# Mutating an antibody Fv against bacterial DNA polymerase subunit beta

The target is bacterial DNA polymerase subunit beta, possibly a single domain of it: MWKRNGLGEKEMKRQEIIRKILENEKNIRDLGVETLFLFGSAVRGDLLPESDIDILVSFAVPADYRKYINLKFFLEEILDRPVDLVMESALKPRIRKKVESEMIRVA

The starting Fv, with its heavy and light chains each numbered sequentially, is: VH: EVQLQQSGAELVKPGASVKLSCTASGFDFTKLSMHWVKQRPEKGLEWIGRIAVIVGIIKYDPKFQDKATITADTSSNTAYLQLSSLTSEDTAVYYCAGSKYGQIEYWGQGTTLTVSS VL: DIQMTQSPASLSASVGETVTITCRASGNIKGYLAWYQQKQGKSPQLLVYNANILADGVPSRFSGSGSGTQYSLKINSLQPEDFGSYYCQHYSYRLDTFGGGTKLEIK

Computed backbone of the complex, before any changes:
């Protein structure tokens, strides 16, 4: 497929992900975001083609389900990759230490 | 409260092009994704594509990649669907639809396109 | 790209009966599935989103369920106004593909 091969065959580098998020920072803030962090394989540099980009979010006001969904799909639109969006309040204790040790703030 | 108003019916000849429009009101147009959906007589719904208005990113179903062109004009709150090289297979009702970055929530009234020699 | 298989293609039922319509995805759509109702000569309308959440104003006799690749719409105690066509649609990633539809007719 003509369009999918160009992006799907290349690993998205961490710097490209950060650039796309920064270019859209105002739109992301307008969706109610207080902070965004990148974690997982994208931070460690082992992101595989078509793999999820792991993002941790906090909202400025306690988020309803619609805010979460709107942000998830907006991020997928601009990154052209699946996004595993995790709310900070939903981060499970058993993985919290690992996520916090590797995460980087991107908004 | 979002309302989508589509342009009127079109009768066109094979080989021509047509541009259908859909004007949004009742919400900030830039916060919508605008979708186009085809429905041939006695057939189901076919998703053509969408435009995420504020960022200008467009996605098409591969079946329509070479047939359809989706655009939006934020100054007029209007999304457009251009269909090229029309054939009888393009005879259908075309819906515009709107979403807030998830499921489609709002539908226009549909525009009937008839391609006849 | 994910394909949606909707069944049955048509269904005859009497007022008061309970019916179930199904959609199967060719890959995991993670619950990002909506159901639409289209009455003859009218535009489609949203019934259910995210697999199991009723849209505003939709009667409680409608319910959605499912996960992964298998999803259902159930209509309890059919009313005369429920006859028409029903479509599922996934919006899990990149494309927003519809199922083939189910025409629900009065017996």
């Amino acid at each position: 497929m003509w369009k999918r091969n160009g992006l799907g065959e290349k690993e998205m580098k961490r710097q490209e992900i950060i650039r796309k998020i920064l270019e859209n920072e105002k739109n992301i803030r307008d969706l109610g975001v207080e902070t965004l962090f990148l974690f997982g394989s994208a931070v460690r540099g082992d992101l595989l083609p078509e793999s999820d980009i792991d993002i941790l979010v906090s909202f400025a006001v306690p988020a309803d389900y619609r805010k979460y969904i709107n942000l998830k799909f907006f991020l997928e639109e601009i990154l052209d990759r699946p996004v595993d969006l995790v709310m900070e309040s939903a981060l499970k204790p058993r993985i919290r230490k690992k996520v916090e040790s590797e995460m980087i703030r991107v908004a | 409260e979002v309302q989508l108003q589509q342009s009127g019916a079109e009768l066109v000849k094979p080989g021509a092009s047509v541009k259908l429009s859909c004007t949004a009101s009742g919400f900030d147009f830039t916060k919508l994704s605008m979708h186009w959906v085809k429905q041939r007589p006695e057939k189901g719904l076919e998703w053509i594509g969408r435009i995420a208005v504020i960022v200008g990113i467009i996605k098409y179903d591969p079946k329509f990649q070479d047939k359809a062109t989706i655009t939006a004009d934020t100054s007029s709150n209007t999304a457009y669907l251009q269909l090229s090289s029309l054939t009888s297979e393009d005879t259908a009702v075309y819906y515009c639809a709107g979403s807030k970055y998830g499921q489609i929530e709002y539908w226009g009234q549909g525009t009937t396109l008839t391609v006849s020699s | 790209d994910i394909q949606m298989t909707q069944s049955p293609a048509s269904l005859s039922a009497s007022v008061g009966e309970t019916v179930t319509i199904t959609c199967r995805a060719s890959g995991n759509i993670k619950g990002y599935l909506a159901w639409y109702q289209q009455k003859q000569g009218k535009s489609p309308q949203l019934l259910v989103y995210n697999a199991n959440i009723l849209a505003d104003g939709v009667p409680s006799r409608f319910s959605g369920s499912g996960s992964g690749t298998q999803y259902s719409l159930k209509i309890n105690s059919l009313q005369p106004e429920d006859f028409g066509s029903y479509y599922c649609q996934h919006y899990s990633y990149r494309l927003d593909t519809f199922g083939g539809g189910t025409k629900l007719e009065i017996k």

All structures and binding effects here come from computation, with none measured experimentally.

## Round 1: heavy Y101→F and light Y91→D

The starting design is our template. Heavy Y101, in CDR-H3, rests against the target's helical N70 and F74, and light Y91, in CDR-L3, lies against its F73. With phenylalanine and aspartate in their places, the Fv is predicted to bind far worse and has no reliable pose. Putting a carboxylate beside a phenyl ring seems costlier than removing a hydroxyl, but the pair cannot be separated.

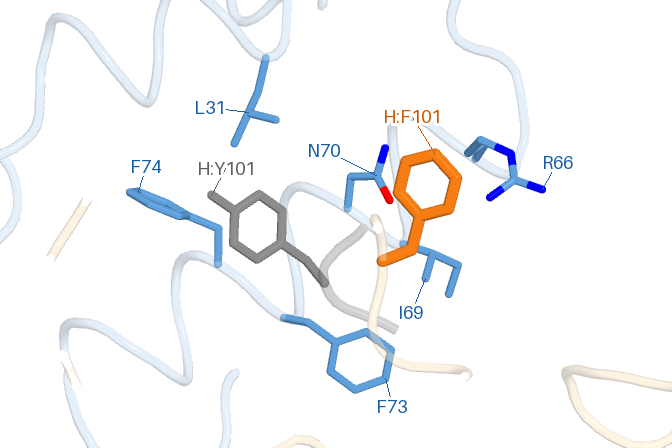
Heavy Y101→F, overlaid on the template's pose near target N70, F73 and F74, with the old side chain gray, the new one orange and target residues blue. Each close-up shows one of several predicted models, with close polar atoms joined by dashes; the discussion ignores those that don't recur across predictions.

## Round 2: heavy G56→D and heavy Q103→P

Heavy G56, in CDR-H2, has no lasting contact, and heavy Q103, in CDR-H3, only grazes target R66. The pair ranks better and becomes the template.

Heavy D56 still makes no lasting contact, and heavy P103 merely brushes target I69. The gains lie elsewhere: heavy K31 and K59 form salt bridges with target D30 and E77, respectively, and heavy Y101 reaches target F73. Either mutation may act through loop shape, since replacing glycine and introducing proline both restrict the backbone.

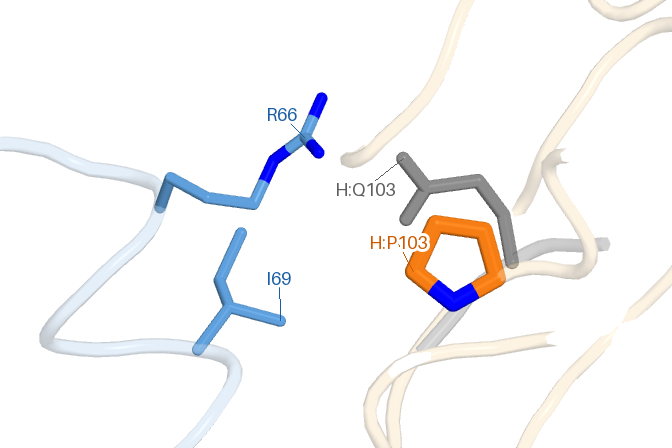
Heavy Q103→P beside target R66 and I69.

## Round 3: heavy E105→G

Heavy E105, in CDR-H3, forms a salt bridge with the target's helical R66. Changing it to glycine is expected to reduce affinity, so the template stays. Glycine has no side chain to offer the arginine, and the heavy K31 bridge to target D30 and heavy K59 bridge to target E77 also disappear. The glutamate may help hold the whole Fv in register.

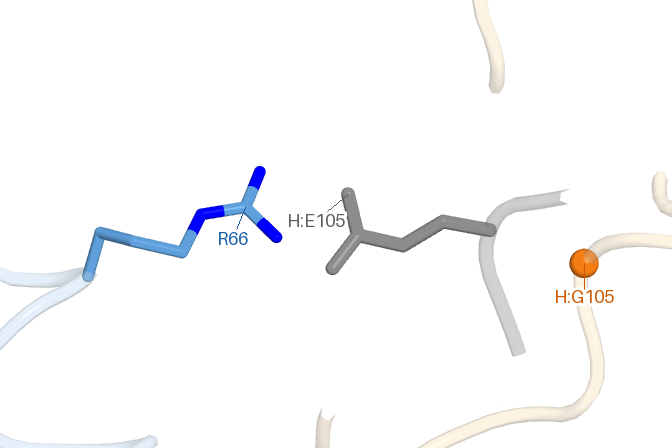
Heavy E105→G with target R66.

## Round 4: heavy E105→Y

The same partner of target R66 now becomes tyrosine. This variant ranks far worse and is dropped. An aromatic ring can stack against arginine, but this one finds no stable contact. The same lysine bridges vanish, and light Y49 leaves target I69. With both glycine and tyrosine falling short, negative charge looks like what this position contributes.

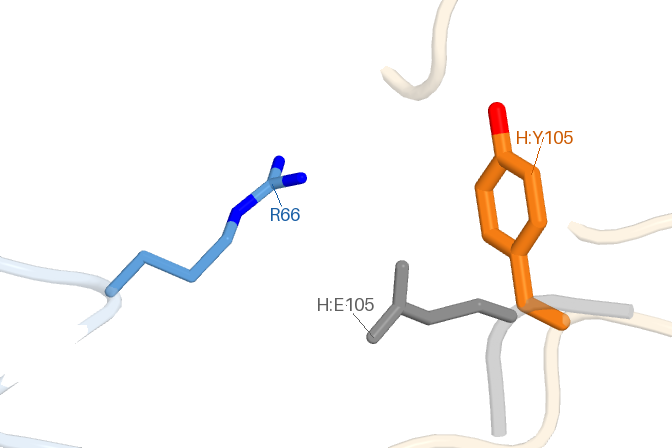
Heavy E105→Y with target R66.

## Round 5: heavy V55→I

Heavy V55, in CDR-H2, sits against target F74, and isoleucine adds one carbon. The mutation is predicted to be harmful and is not kept. Heavy I55 actually touches more, reaching target E77 and I78 as well as F74, but heavy K31 and K59 lose their bridges to target D30 and E77. The extra bulk probably nudges the heavy chain out of position.

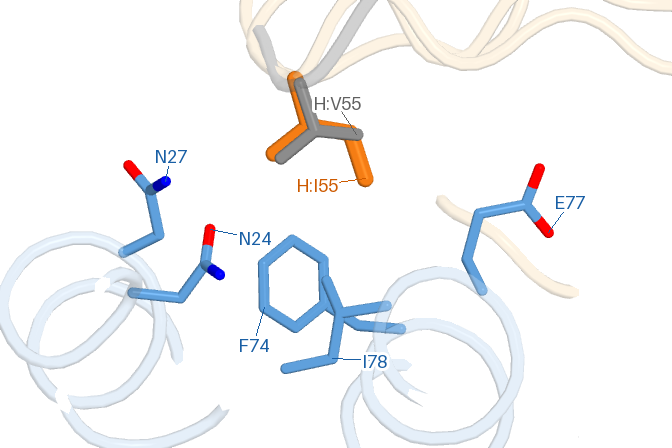
Heavy V55→I among target N27, F74, E77 and I78.

## Round 6: light Y32→E

Light Y32, in CDR-L1, lies across the target's helical K72 and F73. With glutamate here, the Fv is predicted to bind worse, and the tyrosine stays. Light E32 does pair with target K72 and still touches F73, but it comes close to target E76, and heavy K59 loses target E77. Repulsion and the missing ring plausibly outweigh the new salt bridge.

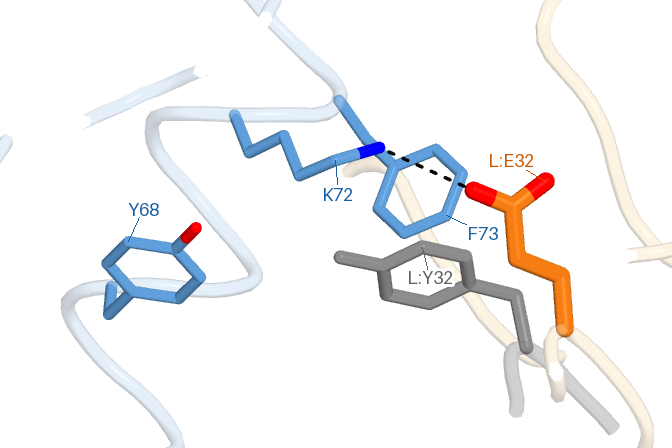
Light Y32→E beside target Y68, K72 and F73.

## Round 7: heavy I54→Y and light Y93→S

Heavy I54, in CDR-H2, contacts the target's helical N27, while light Y93, in CDR-L3, covers R81 and P82 in a target loop. Enlarging the first and shrinking the second is expected to reduce affinity sharply, and neither is kept. No dependable complex emerges. Heavy Y54 may crowd its site, or light S93 may be too small to cover the loop.

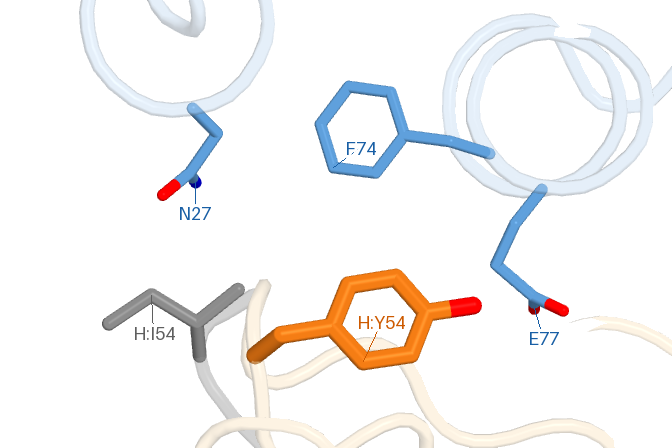
Heavy I54→Y near target N27, F74 and E77.

## Round 8: light K30→I and light Y49→S

Light K30, in CDR-L1, forms a salt bridge with D52 in a target loop, and the framework residue light Y49 leans on target R66 and I69. The double mutant ranks far worse, leaving the template unchanged. Its placement is uncertain. Isoleucine cannot pair with aspartate and serine offers little surface, so either loss could be responsible.

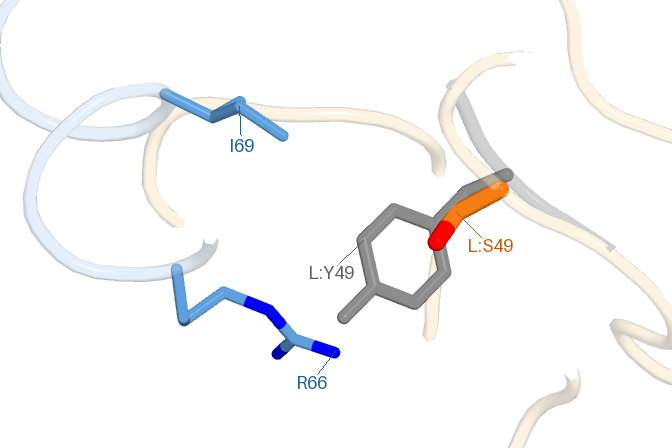
Light Y49→S, overlaid on the template's pose beside target R66 and I69.

## Round 9: light N50→F and light Y93→Q

Light N50, in CDR-L2, just reaches target I69, and light Y93 lies over target R81 and P82. Together the mutations are predicted to be very harmful, and both are discarded. The binder finds no convincing orientation. A flexible glutamine may replace a flat ring against proline poorly, though the added bulk of light F50 could also be at fault.

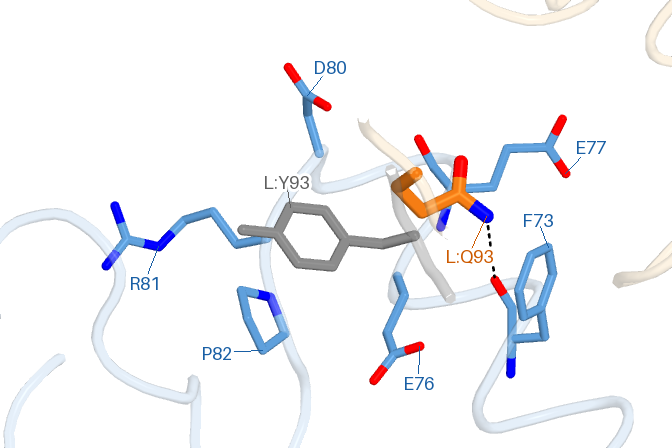
Light Y93→Q near target E76, D80, R81 and P82.

## Round 10: heavy A52→I and light Y93→S

Heavy A52, in CDR-H2, fits against the target's helical E77, and light Y93 again gives up its ring at target R81 and P82. Predicted binding is far worse, so the template holds. There is no trustworthy pose to inspect. Light Y93→S has now fared badly with different partners, which casts suspicion on it, but isoleucine could also overfill the alanine's space.

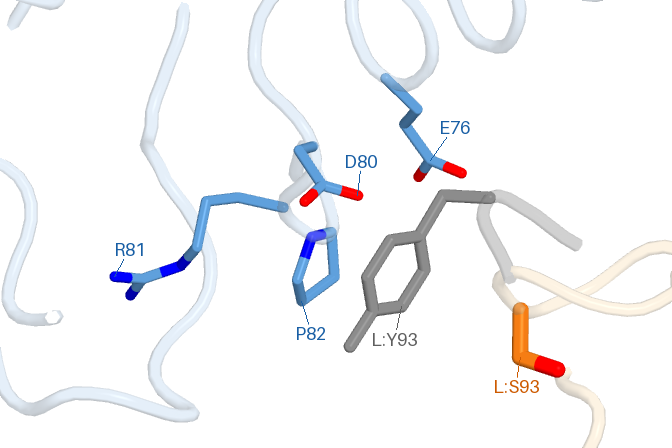
Light Y93→S, overlaid on the template's pose near target E76, D80, R81 and P82.

## Round 11: heavy V53→T and heavy I54→R

In CDR-H2, heavy V53 has no persistent contact, while heavy I54 touches target N27. This pair ranks worse and is set aside.

Heavy T53 stays out of contact. Heavy R54 hydrogen-bonds to target N27, lies against F74 and forms a salt bridge with D30, and light Y93 gains a hydrogen bond to the backbone of target R81. However, heavy K31 loses target D30, heavy K59 loses target E77, and heavy Y101 leaves target F73. The arginine may simply trade existing contacts for its own, although the threonine's effect is unknown.

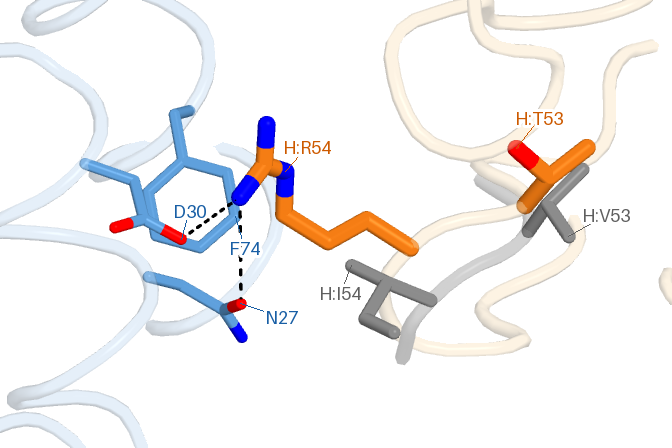
Heavy I54→R and V53→T near target N27, D30 and F74.

## Round 12: heavy R50→Y and light Y91→M

Heavy R50, in CDR-H2, forms a salt bridge with target E77, and light Y91 contacts target F73. Swapping in tyrosine and methionine is expected to reduce affinity greatly, and we keep the template. The complex is not modelled with any certainty. One mutation removes a countercharge for the glutamate and the other a ring beside the phenylalanine, and either may matter.

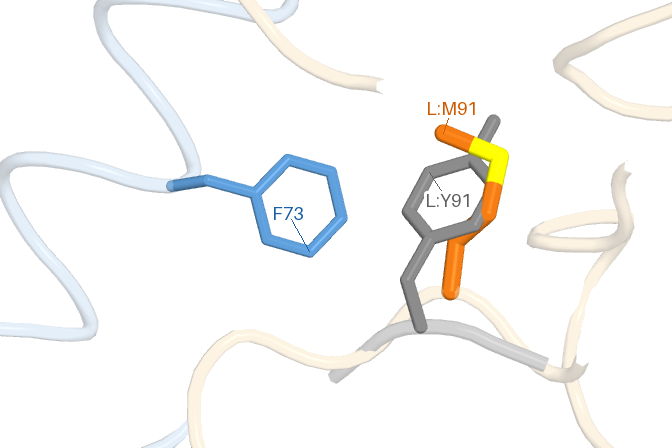
Light Y91→M, overlaid on the template's pose beside target F73.

## Round 13: heavy Y101→L and light Y93→V

Heavy Y101 spans target F73 and F74, and light Y93 covers target R81 and P82. With both made aliphatic, the design ranks far worse and goes no further. No reliable binding mode remains. Greasy side chains alone seem insufficient at one or both sites, perhaps because they lack tyrosine's reach and hydroxyl.

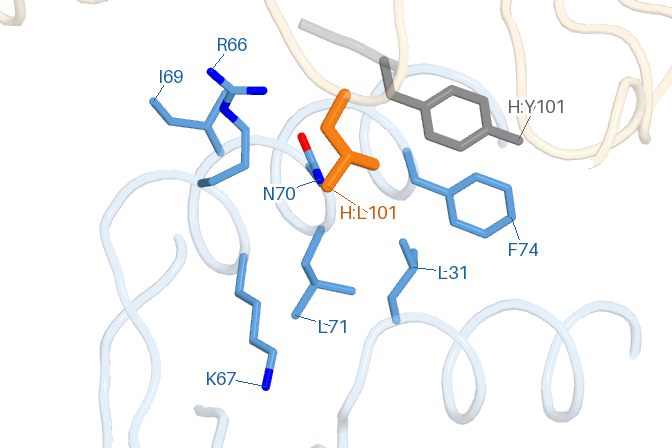
Heavy Y101→L, overlaid on the template's pose near target I69, N70 and F74.

## Round 14: heavy K100→H

Heavy K100, in CDR-H3, makes only glancing contact with target N70. Histidine is predicted to be helpful, and this variant becomes the template. Heavy H100 touches the asparagine just as lightly, so the contacts do not explain the gain. Shedding a positive charge near a helix that carries target R66 is one possible reason.

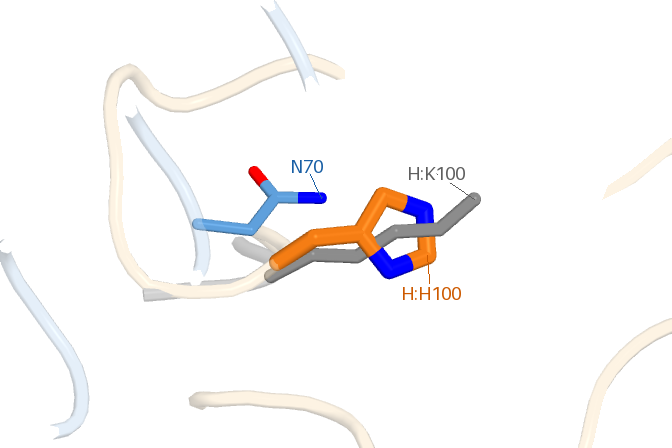
Heavy K100→H beside target N70.

## Round 15: heavy I54→V and light Y91→H

Heavy I54 rests on target N27 and light Y91 on target F73, and each is exchanged for a smaller relative. The pair is expected to enhance affinity, and both mutations enter the template.

Heavy V54 and light H91 keep those partners while the light chain resettles. Light N50 gains a hydrogen bond to target Y65 as it and light Y49 leave target I69. Light Y93 now lies against target E76 and D80, though it loses a hydrogen bond to the D80 backbone. Valine stays compact, unlike the tyrosine and arginine tried there, and histidine keeps a ring, unlike aspartate and methionine. Either may allow a closer fit.

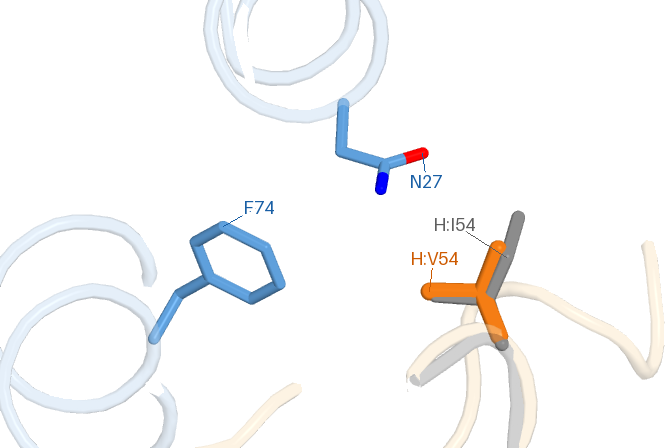
Heavy I54→V beside target N27 and F74.

## Round 16: heavy K31→Q and light Y49→W

Heavy K31, in CDR-H1, forms a salt bridge with target D30, while light Y49 now only skims target Y65 and R66. The combination is predicted to be harmless but no improvement, so the template stands. Heavy Q31 hardly reaches the aspartate, whereas light W49 spreads across target Y65, R66 and I69. Added packing may offset the lost bridge, or neither change may matter much.

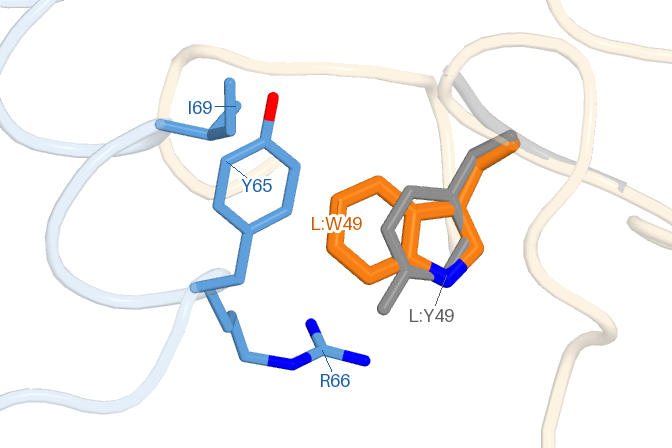
Light Y49→W near target Y65, R66 and I69, with the old binder overlaid on the new pose.

## Round 17: heavy I57→V and heavy E105→S

Heavy I57, in CDR-H2, nestles against target E77 and I78, and heavy E105 pairs with target R66. Shortening both gives an Fv predicted to bind far worse, and it is dropped. Its pose is unresolved. Losing the glutamate's charge would fit rounds 3 and 4, though the smaller valine may add to the damage.

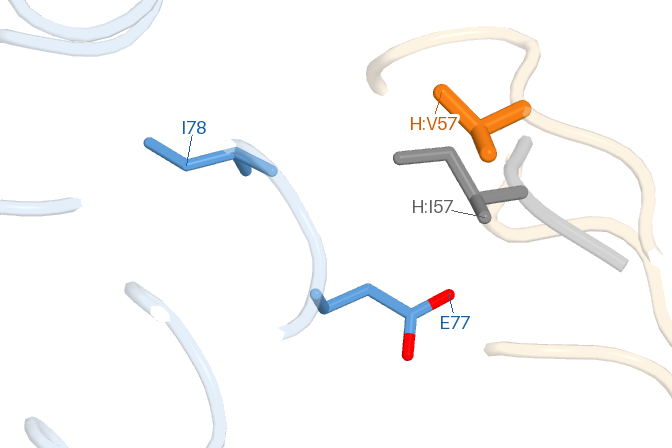
Heavy I57→V beside target E77 and I78.

## Round 18: heavy R50→Y and light S92→K

Heavy R50 bridges to target E77, and light S92, in CDR-L3, lightly touches target F73 and E76. The variant ranks far worse and is not adopted. It yields no credible pose. As in round 12, the lost arginine is a suspect, but the new lysine could also crowd the interface or repel target K72.

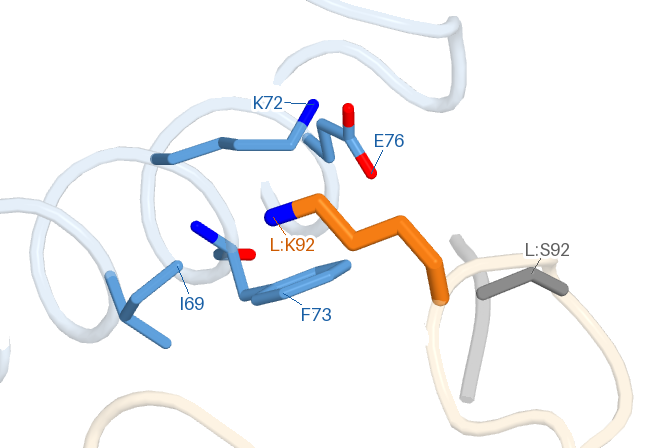
Light S92→K, overlaid on the template's pose near target K72, F73 and E76.

## The final design

The best design is the round 15 template: VH: EVQLQQSGAELVKPGASVKLSCTASGFDFTKLSMHWVKQRPEKGLEWIGRIAVVVDIIKYDPKFQDKATITADTSSNTAYLQLSSLTSEDTAVYYCAGSHYGPIEYWGQGTTLTVSS VL: DIQMTQSPASLSASVGETVTITCRASGNIKGYLAWYQQKQGKSPQLLVYNANILADGVPSRFSGSGSGTQYSLKINSLQPEDFGSYYCQHHSYRLDTFGGGTKLEIK

It carries heavy I54→V, G56→D, K100→H and Q103→P, plus light Y91→H. It ranks far better than the start, and its interface is predicted with confidence.

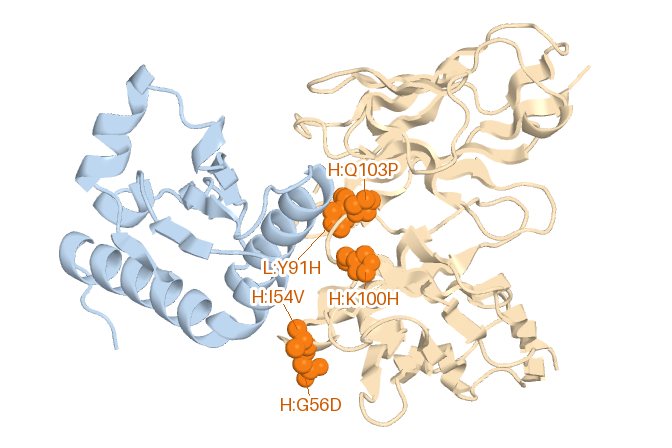
The final complex, with the target pale blue, the binder pale orange and side chains that differ from the start as orange spheres.

## What this target wants from a binder

The predictions favor rings around target F73 and F74, supplied by heavy Y101, light Y32 and light H91. They also favor tyrosine at light 93, which covers the target's D80 to P82 loop and hydrogen-bonds to its E50, although every replacement there came with a second mutation. Light N50 and I53 add contact with target Y65.

Around this core, the models favor matched charges. The clearest case is heavy E105 against target R66. Heavy R50, heavy K59 and light K30 meet target E77, D80 and D52, respectively, though none was tested alone. The heavy K31 bridge to target D30 looks more negotiable.

CDR-H2 appears to suit compact hydrophobic side chains, with heavy A52, V54, V55 and I57 lining target N27, F74, E77 and I78. Histidine is favored over lysine at heavy 100, and heavy D56 and P103 help as a pair despite making little contact.

The predictions argue against extra bulk in CDR-H2, an acid near target E76, stripping rings from the interface and removing the charge at heavy 105. A mutation that gains contacts of its own can still rank worse when it disturbs those already in place.